# Reading a nanobody interface, one mutation at a time

Target, putative FAD-linked sulfhydryl oxidase 347L from Iridoviridae: MTDIDPHIWGPSFWSTYHLYASSYPIHPTPIIMDAARSFVKTIPFTLPCSSCTDHAFAYIKNIQKQDPDLISIVSSKMLFEKFFIDFHNSVNYRLGKPLLPESVARKKWRF

Starting nanobody, numbered like the target by simple position along the chain: QVKLEESGGGLVQAGGSLRLSCAASGSLNSSYWTGWFRQAPGKEREFVADINWDGDETYYADSVKGRFTIYRDNYKNTVYLQMNSLKPEDTAVYYCNAFNISTYEKYWGQGTQVTVSS

The two are predicted to dock like this:
């Protein structure tokens, strides 16, 4: 098995994602939206865990079916935050970990 | 409200097959992923497989990949788990689950016993 234990990298990756969303503009420019779109699309391919890759890939593809350009995710700070909270909770759900309600999660990373 | 009812469990010899069904009463929508968890005696409940609303995205636990297939029929409001090449370690109570990825609302069935004898 060549995968890296998610316990090692997971907290750092989640902190990166949530802080990125927390710093995202309320009204992003097209360039900022393009960067965010690219970031989201590449997440599955950067994870050092094959099952984590499979989960992230399926999760994002499901959204792209109705929103290929991820407009519902990258168009505002509030939407970008919600995407990462929902994604994080989808992982926690499958692992049997506690879920963090949206309002609590937003406060946790608010600056 | 959604209620989930599992069926199709039973006793089967190793190498055999079973198909579980999970019928939903009530309305699910496109935000729900529906699937299966299982719990063997003395162990924690573990994820088995789930499927999105459209039926074209699936995800499997490593322990069942290549042996189990999940699929759905939205006209019947039913999700199926085809279990092939069953092993004694697949013995567990299998629970259907529906999870709303947007609101985190979840529903559980009562469970159906699968027993695989050697």
């Amino acid at each position: 098995m060549t995968d890296i234990d998610p316990h090692i990298w997971g907290p750092s990756f989640w902190s990166t994602y949530h802080l990125y969303a927390s710093s995202y503009p309320i009204h992003p420019t097209p360039i900022i939206m393009d960067a965010a779109r690219s970031f989201v699309k590449t997440i599955p391919f950067t994870l050092p865990c094959s099952s984590c890759t499979d989960h992230a890939f399926a999760y994002i593809k499901n959204i792209q079916k109705q929103d290929p350009d991820l407009i519902s995710i990258v168009s505002s700070k509030m939407l970008f935050e919600k995407f990462f909270i929902d994604f994080h909770n989808s992982v926690n759900y499958r692992l049997g970990k506690p879920l963090l309600p949206e309002s609590v999660a937003r406060k946790k990373w608010r600056f | 409200q959604v209620k989930l009812e599992e069926s199709g469990g039973g006793l089967v010899q190793a190498g055999g097959s079973l198909r579980l069904s999970c019928a939903a009463s009530g309305s699910l929508n496109s935000s729900y992923w529906t699937g299966w968890f299982r719990q063997a005696p003395g162990k924690e409940r573990e994820f088995v497989a789930d499927i999105n609303w459209d039926g074209d995205e699936t995800y499997y636990a490593d322990s069942v990949k290549g042996r189990f297939t999940i699929y759905r029929d939205n006209y019947k409001n039913t999700v199926y788990l085809q279990m092939n090449s069953l092993k004694p370690e697949d013995t567990a109570v299998y629970y259907c689950n529906a999870f709303n990825i947007s609101t985190y609302e979840k529903y559980w069935g009562q469970g159906t016993q699968v027993t695989v004898s050697s």

The structures and the verdicts on binding below are all computed; no laboratory affinity measurement supports them.

## CDR3 positions 104 and 99, with Asn52 of CDR2

The first variant carries Tyr104→Ile, in CDR3, and its modelled interaction gets weaker. In the starting design, Tyr104 hydrogen-bonds to the side chains of the target's Asp86 and Asn89 and to the backbone of Asp86, and also touches the target's Leu99. Ile104 keeps contact with Asn89 and Leu99 and reaches Pro101, but loses Asp86. A likely reason is that a purely hydrophobic side chain cannot replace those hydrogen bonds. The starting design remains the incumbent.

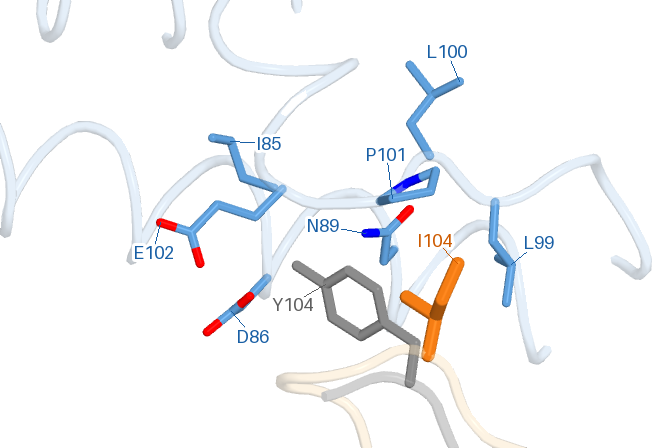
Tyr104→Ile in close-up, with the old side chain gray, the new one orange and the target's residues, including Asp86, Asn89 and Leu99, blue. Throughout, dashed lines are the polar contacts of just the one model drawn; the description keeps to bonds found in a majority of the models.

The next variant pairs Asn52→His in CDR2 with Phe99→Lys in CDR3. Together they are predicted to diminish binding greatly. In the incumbent, Asn52 hydrogen-bonds to the target's Asn62, while Phe99 lies against the target's Tyr93 and Leu99. The model finds no reliable placement for the variant, so its new contacts cannot be read. Lysine does replace an aromatic ring with a charged chain, which may suit Tyr93 and Leu99 poorly, but the pair does not show which mutation does the harm. Neither is kept.

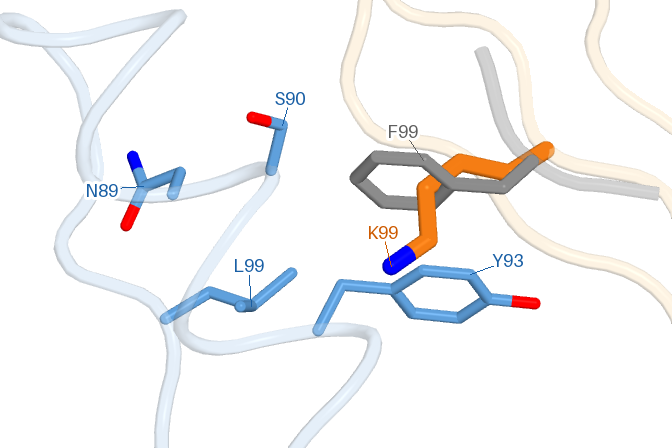
Phe99→Lys, with the variant laid onto the earlier design's pose, near the target's Asn89, Ser90, Tyr93 and Leu99.

Phe99→Asn then tests position 99 alone, and the predicted loss of binding is again large. Asparagine is small and polar, so it offers no aromatic surface to the target's Tyr93 and Leu99. That is a plausible cause, though this variant's pose is also too uncertain to show what Asn99 touches. Phe99 stays.

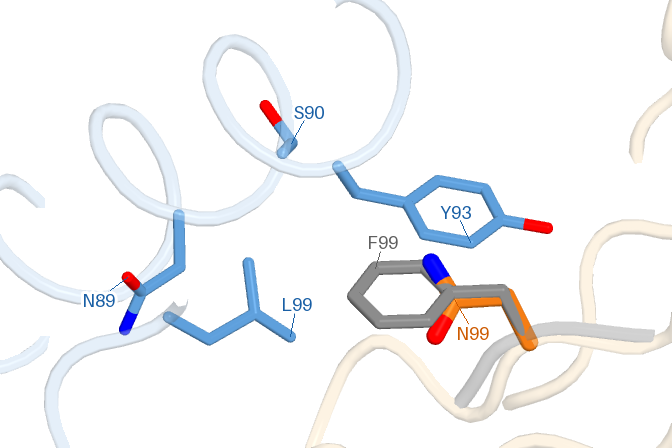
Phe99→Asn, with the variant laid onto the earlier design's pose, near the target's Asn89, Ser90, Tyr93 and Leu99.

## Asp50 in CDR2 and the neighboring CDR3 contacts

Asp50→Tyr changes a CDR2 residue, and the modelled interaction becomes far weaker. Asp50 forms a salt bridge with the target's Arg94. Tyrosine has no negative charge to offer that arginine, which probably matters here, although no dependable pose emerges to show where Tyr50 goes. The incumbent is unchanged.

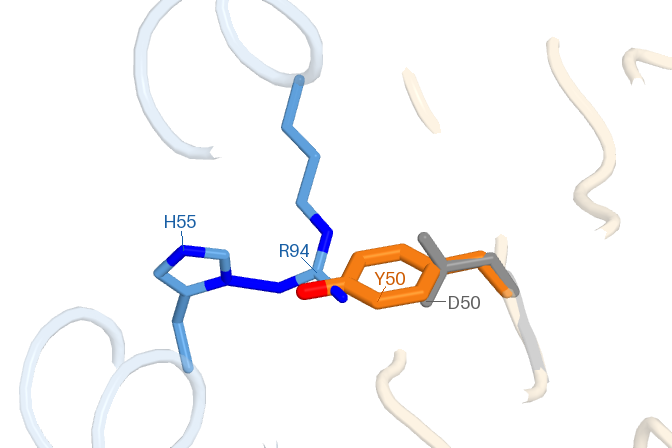
Asp50→Tyr, with the variant laid onto the earlier design's pose, near the target's His55 and Arg94.

Back in CDR3, Tyr104→Phe is predicted to diminish binding severely. This mutation removes little more than a hydroxyl group: the aromatic ring remains, but the means of hydrogen-bonding to the target's Asp86 and Asn89 is gone. The result suggests that the ring alone is not enough. Why phenylalanine should fare worse than isoleucine did is not something the contacts explain, particularly as the phenylalanine pose is not trustworthy. Tyr104 is retained.

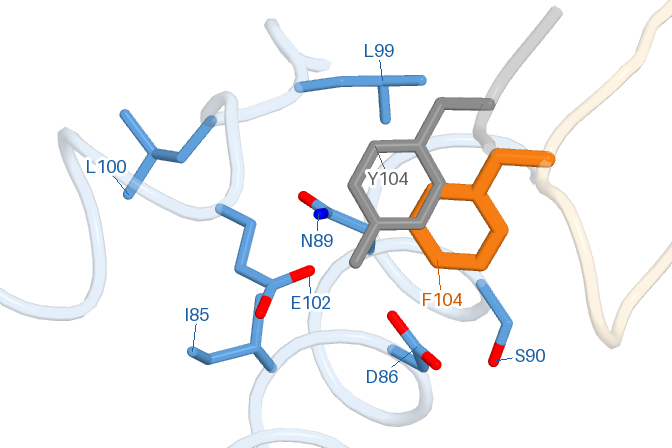
Tyr104→Phe in close-up, with the target's Asp86, Asn89 and Leu99 among the residues drawn.

Asp50→Ile and Ile101→Val come together in the next variant, whose predicted binding falls sharply. Asp50 is the partner of the target's Arg94, and Ile101, in CDR3, touches the target's Tyr59. Isoleucine at 50 again removes the negative charge, in line with the tyrosine result. Still, the shorter valine at 101 is not tested separately, and the pose is unresolved, so the blame cannot be divided. Both mutations are dropped.

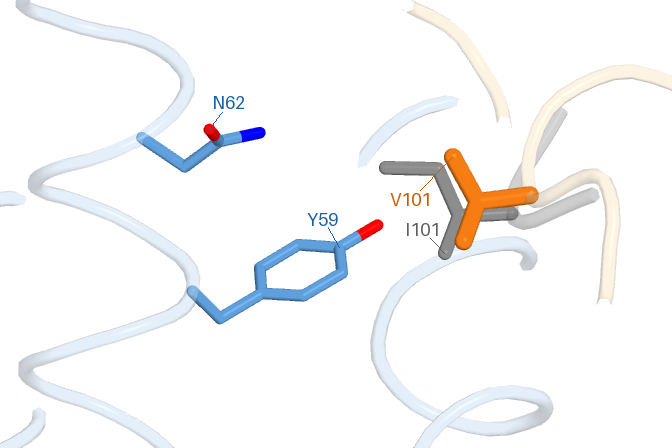
Ile101→Val, with the variant laid onto the earlier design's pose, near the target's Tyr59 and Asn62.

Phe99→Tyr returns to the CDR3 aromatic, and this variant is predicted to boost binding. Tyr99 touches the same target residues as Phe99 did, Tyr93 and Leu99. Elsewhere, the binder's Glu57 gains contact with the target's Asn62, while Tyr104 loses its hydrogen bonds to Asn89 and to the backbone of Asp86, keeping the one to the Asp86 side chain. Tyrosine preserves the aromatic ring and adds a polar group, which may help, but the listed contacts do not account for the gain. Phe99→Tyr is carried forward, and this variant becomes the incumbent.

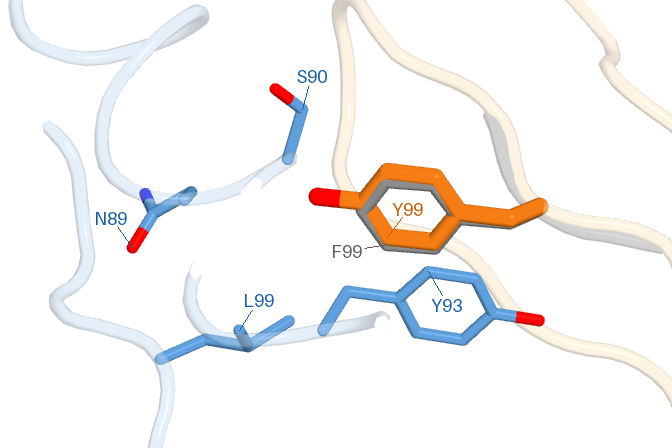
Phe99→Tyr in close-up, with the target's Asn89, Ser90, Tyr93 and Leu99.

## Tyr59, Tyr104 and the CDR3 residues beside them

On this new background, Tyr104→Leu makes the modelled interaction much weaker. Tyr104 now hydrogen-bonds to the target's Asp86 and touches Asn89. Leucine can offer only hydrophobic contact, so the loss of polarity is again a reasonable explanation. The model gives no settled position for Leu104, and the incumbent stands.

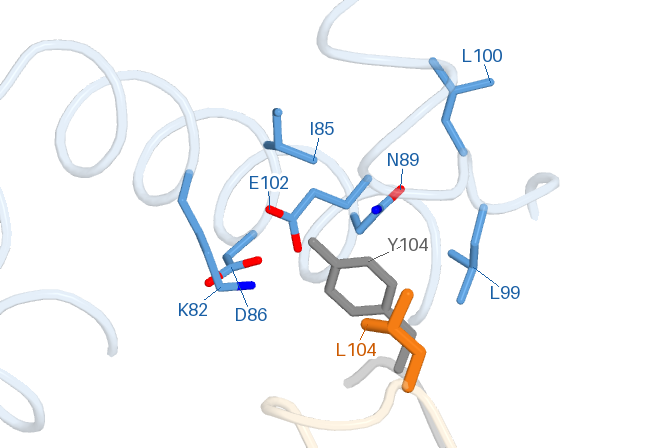
Tyr104→Leu, with the variant laid onto the earlier design's pose, near the target's Lys82, Asp86, Asn89 and other residues.

Tyr59→Thr in CDR2 is combined with Tyr104→Val in CDR3, and a large drop in binding is predicted. Tyr59 hydrogen-bonds to the backbone of the target's Ser51 and lies against Ser51, Asp54, His55 and Arg94. Threonine is much smaller and has no ring, so it probably covers less of that surface. Valine at 104 cannot hydrogen-bond through its side chain. Either change could be responsible, and no clear pose separates them. Both tyrosines remain.

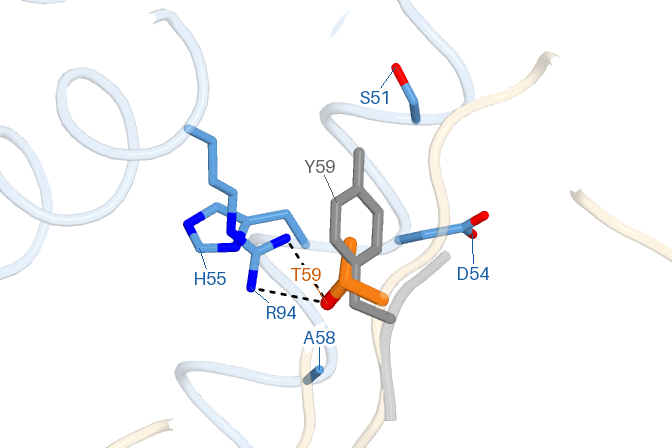
Tyr59→Thr in close-up, with the target's Ser51, Asp54, His55, Ala58 and Arg94.

Ser102→Thr, in CDR3, leaves predicted binding about level with the incumbent. Residue 102 meets the target's Lys82 through a hydrogen bond from its own backbone, and Thr102 keeps it. Since the side chain is not what makes this contact, a small change there would be expected to matter little. The serine is kept.

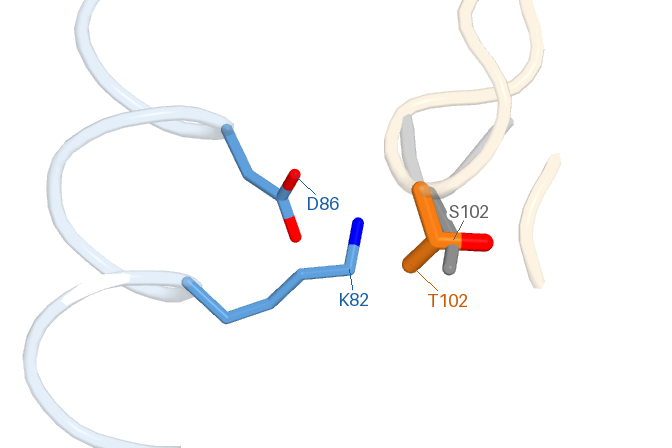
Ser102→Thr in close-up, with the target's Lys82 and Asp86.

The following variant joins Tyr59→Glu to Asn97→Met, and its predicted binding is far poorer. Besides the Tyr59 contacts already described, the incumbent has Asn97 of CDR3 hydrogen-bonded to the target's Tyr93. Glutamate would bring negative charge near the target's Asp54, a likely source of repulsion, while methionine cannot make asparagine's polar contacts. With two mutations and no dependable pose, their shares stay unknown. Neither goes forward.

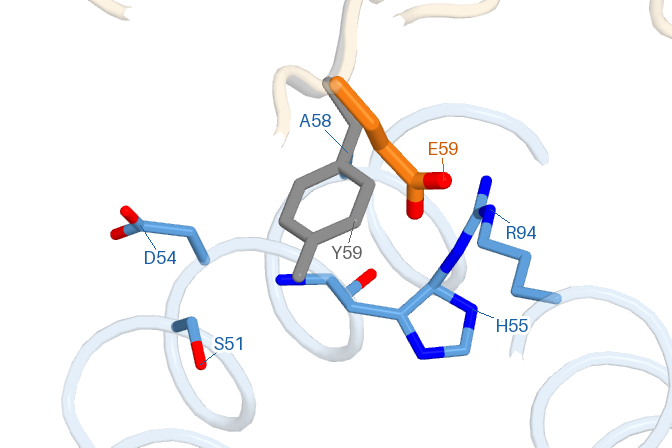
Tyr59→Glu, with the variant laid onto the earlier design's pose, near the target's Ser51, Asp54, His55, Ala58 and Arg94.

Tyr59→Phe with Tyr104→Lys is also predicted to weaken binding by a wide margin. Phe59 retains the ring but loses the hydroxyl that could hydrogen-bond to the backbone of the target's Ser51. Lys104 brings a positive charge but no aromatic ring. The model does not place this variant reliably, and it cannot say whether Phe59 alone would be tolerated. The incumbent holds.

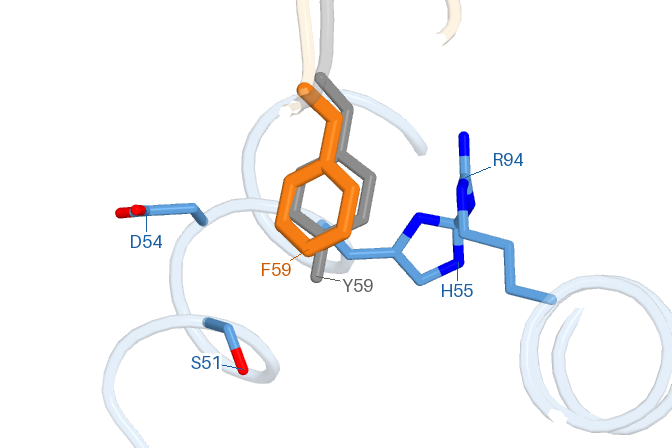
Tyr59→Phe in close-up, with the target's Ser51, Asp54, His55 and Arg94.

## Charged CDR2 residues and the CDR3 flank

Asp56→Asn alters one of the acidic residues of CDR2, and the modelled interaction gets weaker. Asp56 forms a salt bridge with the target's Lys65; Asn56 only grazes that lysine. Asparagine is close to aspartate in size but neutral, so the missing charge is the probable reason. Asp56 stays in place.

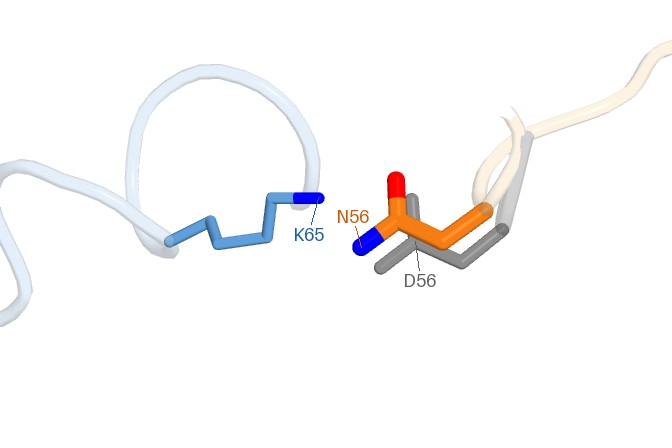
Asp56→Asn in close-up, with the target's Lys65.

With Tyr104→Trp, predicted binding drops steeply. Tryptophan is aromatic, but it is bulkier than tyrosine and lacks the hydroxyl, so it may not fit the place beside the target's Asp86 and Asn89. Its pose is too uncertain to confirm this. Tyr104 is left as it was.

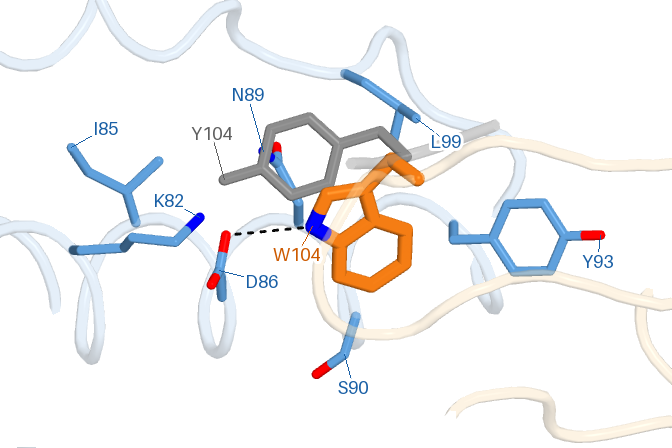
Tyr104→Trp in close-up, with the target's Lys82, Asp86, Asn89 and Tyr93 among the residues drawn.

Ser102→Arg and Lys106→Ala, both in CDR3, form the next variant, which is predicted to boost binding. Arg102 keeps the backbone hydrogen bond to the target's Lys82 and gains a salt bridge with the target's Asp86, though its positive charge also sits close to Lys82. Ala106 still touches the target's Tyr93, as Lys106 did. The new salt bridge is an attractive explanation, but the two mutations are not separated. Both are carried forward in the new incumbent.

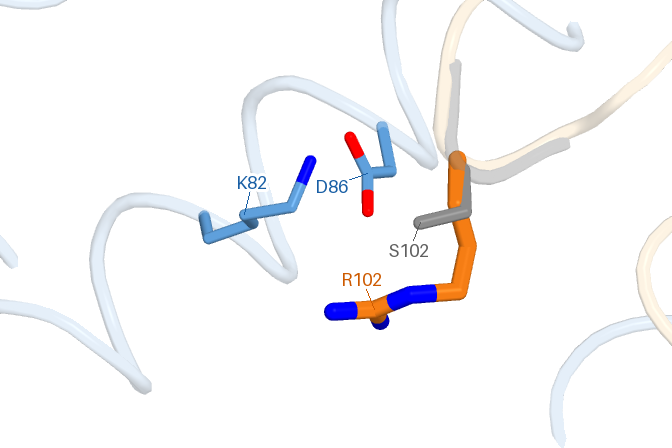
Ser102→Arg in close-up, with the target's Lys82 and Asp86.

## The aromatic at 99 and the CDR2 surface

Tyr99→Trp is predicted to diminish binding drastically. Tyr99 touches the target's Ser90, Tyr93 and Leu99. Tryptophan is aromatic too, so its greater bulk may be the difficulty, but the model offers no firm pose to support that. Tyr99 remains.

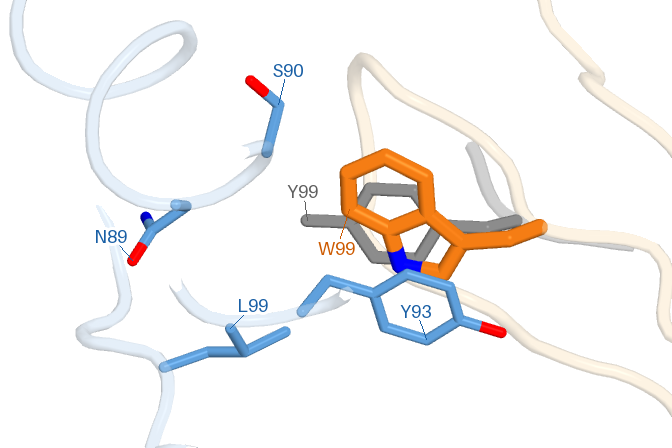
Tyr99→Trp in close-up, with the target's Asn89, Ser90, Tyr93 and Leu99.

Glu57→Ile, in CDR2, makes the modelled interaction stronger. Glu57 touches the target's Ala58, Lys61 and Asn62; Ile57 keeps all three and adds Lys65. Asn52 loses some contact with Asn62. An uncharged, hydrophobic side chain may suit Ala58 and the carbon chains of the lysines better, even though glutamate has the charge to attract them. Glu57→Ile joins the incumbent.

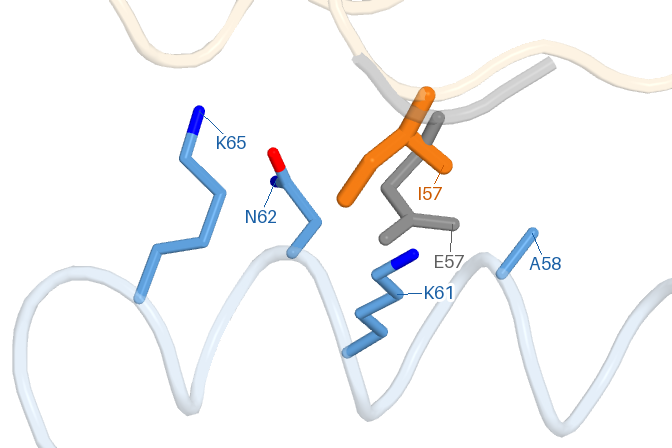
Glu57→Ile in close-up, with the target's Ala58, Lys61, Asn62 and Lys65.

Asp50→Asn and Asp54→Pro together leave predicted binding far weaker. Asn50 gives up the salt bridge with the target's Arg94 and hydrogen-bonds to the backbone of the target's Leu99 instead. Pro54 loses the binder's salt bridge with the target's Lys65 and makes no lasting contact. The whole pose shifts: Tyr59 loses the target's Ser51 and Asp54, and Tyr99 loses Leu99. Two lost negative charges fit this result, but their effects cannot be told apart. Both aspartates stay.

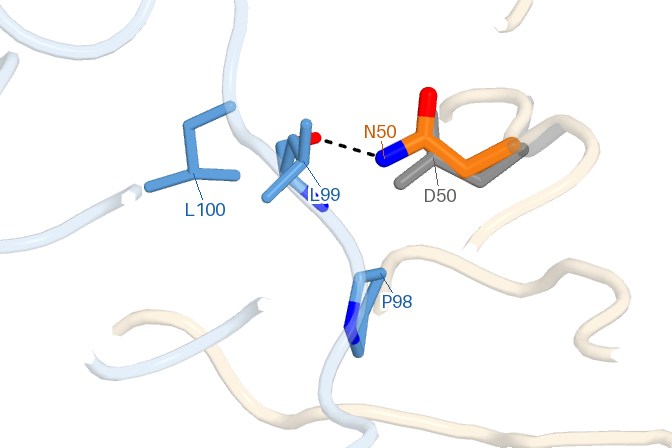
Asp50→Asn, with the old binder laid onto the new pose, near the target's Pro98, Leu99 and Leu100.

Ser30→Arg in CDR1 and Ala106→Ile in CDR3 make no appreciable difference to predicted binding. Ser30 has no steady contact with the target, whereas Arg30 touches the target's Gln66. Ile106 meets Tyr93, just as Ala106 does. Perhaps neither matters much, or perhaps they offset each other. Neither is adopted.

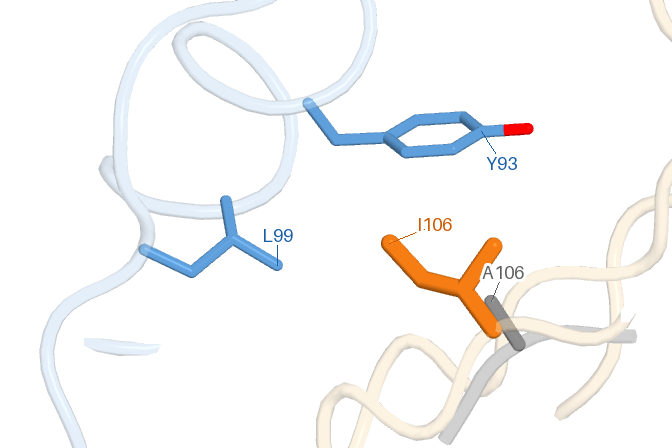
Ala106→Ile in close-up, with the target's Tyr93 and Leu99.

The best design overall is therefore the variant completed by Glu57→Ile, which also carries Phe99→Tyr, Ser102→Arg and Lys106→Ala. Its predicted binding is far stronger than that of the starting nanobody.

Best design: QVKLEESGGGLVQAGGSLRLSCAASGSLNSSYWTGWFRQAPGKEREFVADINWDGDITYYADSVKGRFTIYRDNYKNTVYLQMNSLKPEDTAVYYCNAYNIRTYEAYWGQGTQVTVSS

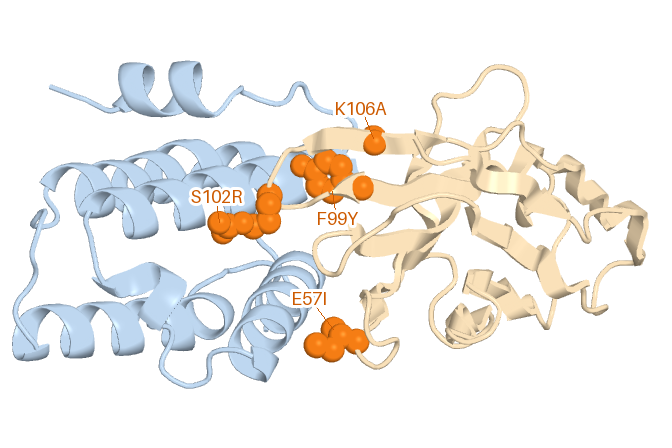
The whole final complex, with the target pale blue, the binder pale orange and the side chains that differ from the start shown as orange spheres.

## What this target wants from a binder

The predictions favor tyrosine at 104, facing the target's Asp86 and Asn89. Every replacement tried there does worse, whether alone or in a pair, including phenylalanine and tryptophan. At 99, they favor a tyrosine against the target's Tyr93 and Leu99; phenylalanine is weaker, while asparagine and tryptophan are much worse.

The target's basic residues call for acidic partners. Aspartate at 50 suits Arg94, and aspartate at 56 suits Lys65. Aspartate at 54 also pairs with Lys65, but its replacement is tested only alongside a change at 50. Acid is not favored everywhere, however: at 57, isoleucine is predicted to do better than glutamate.

Tyrosine at 59 is worth keeping, with some doubt, because its mutations always come with another. The same caution covers Asn52, Asn97 and Ile101. Arginine at 102 looks promising beside Asp86, though it arrives together with alanine at 106. Trp33, Phe37, Phe47 and the binder's Lys65 also touch the target but are never varied, so their importance remains open.

What the predictions advise against is removing the hydroxyl at 104, the aromatic ring at 99 or the negative charge at 50, and assuming that a larger aromatic will serve where tyrosine already fits.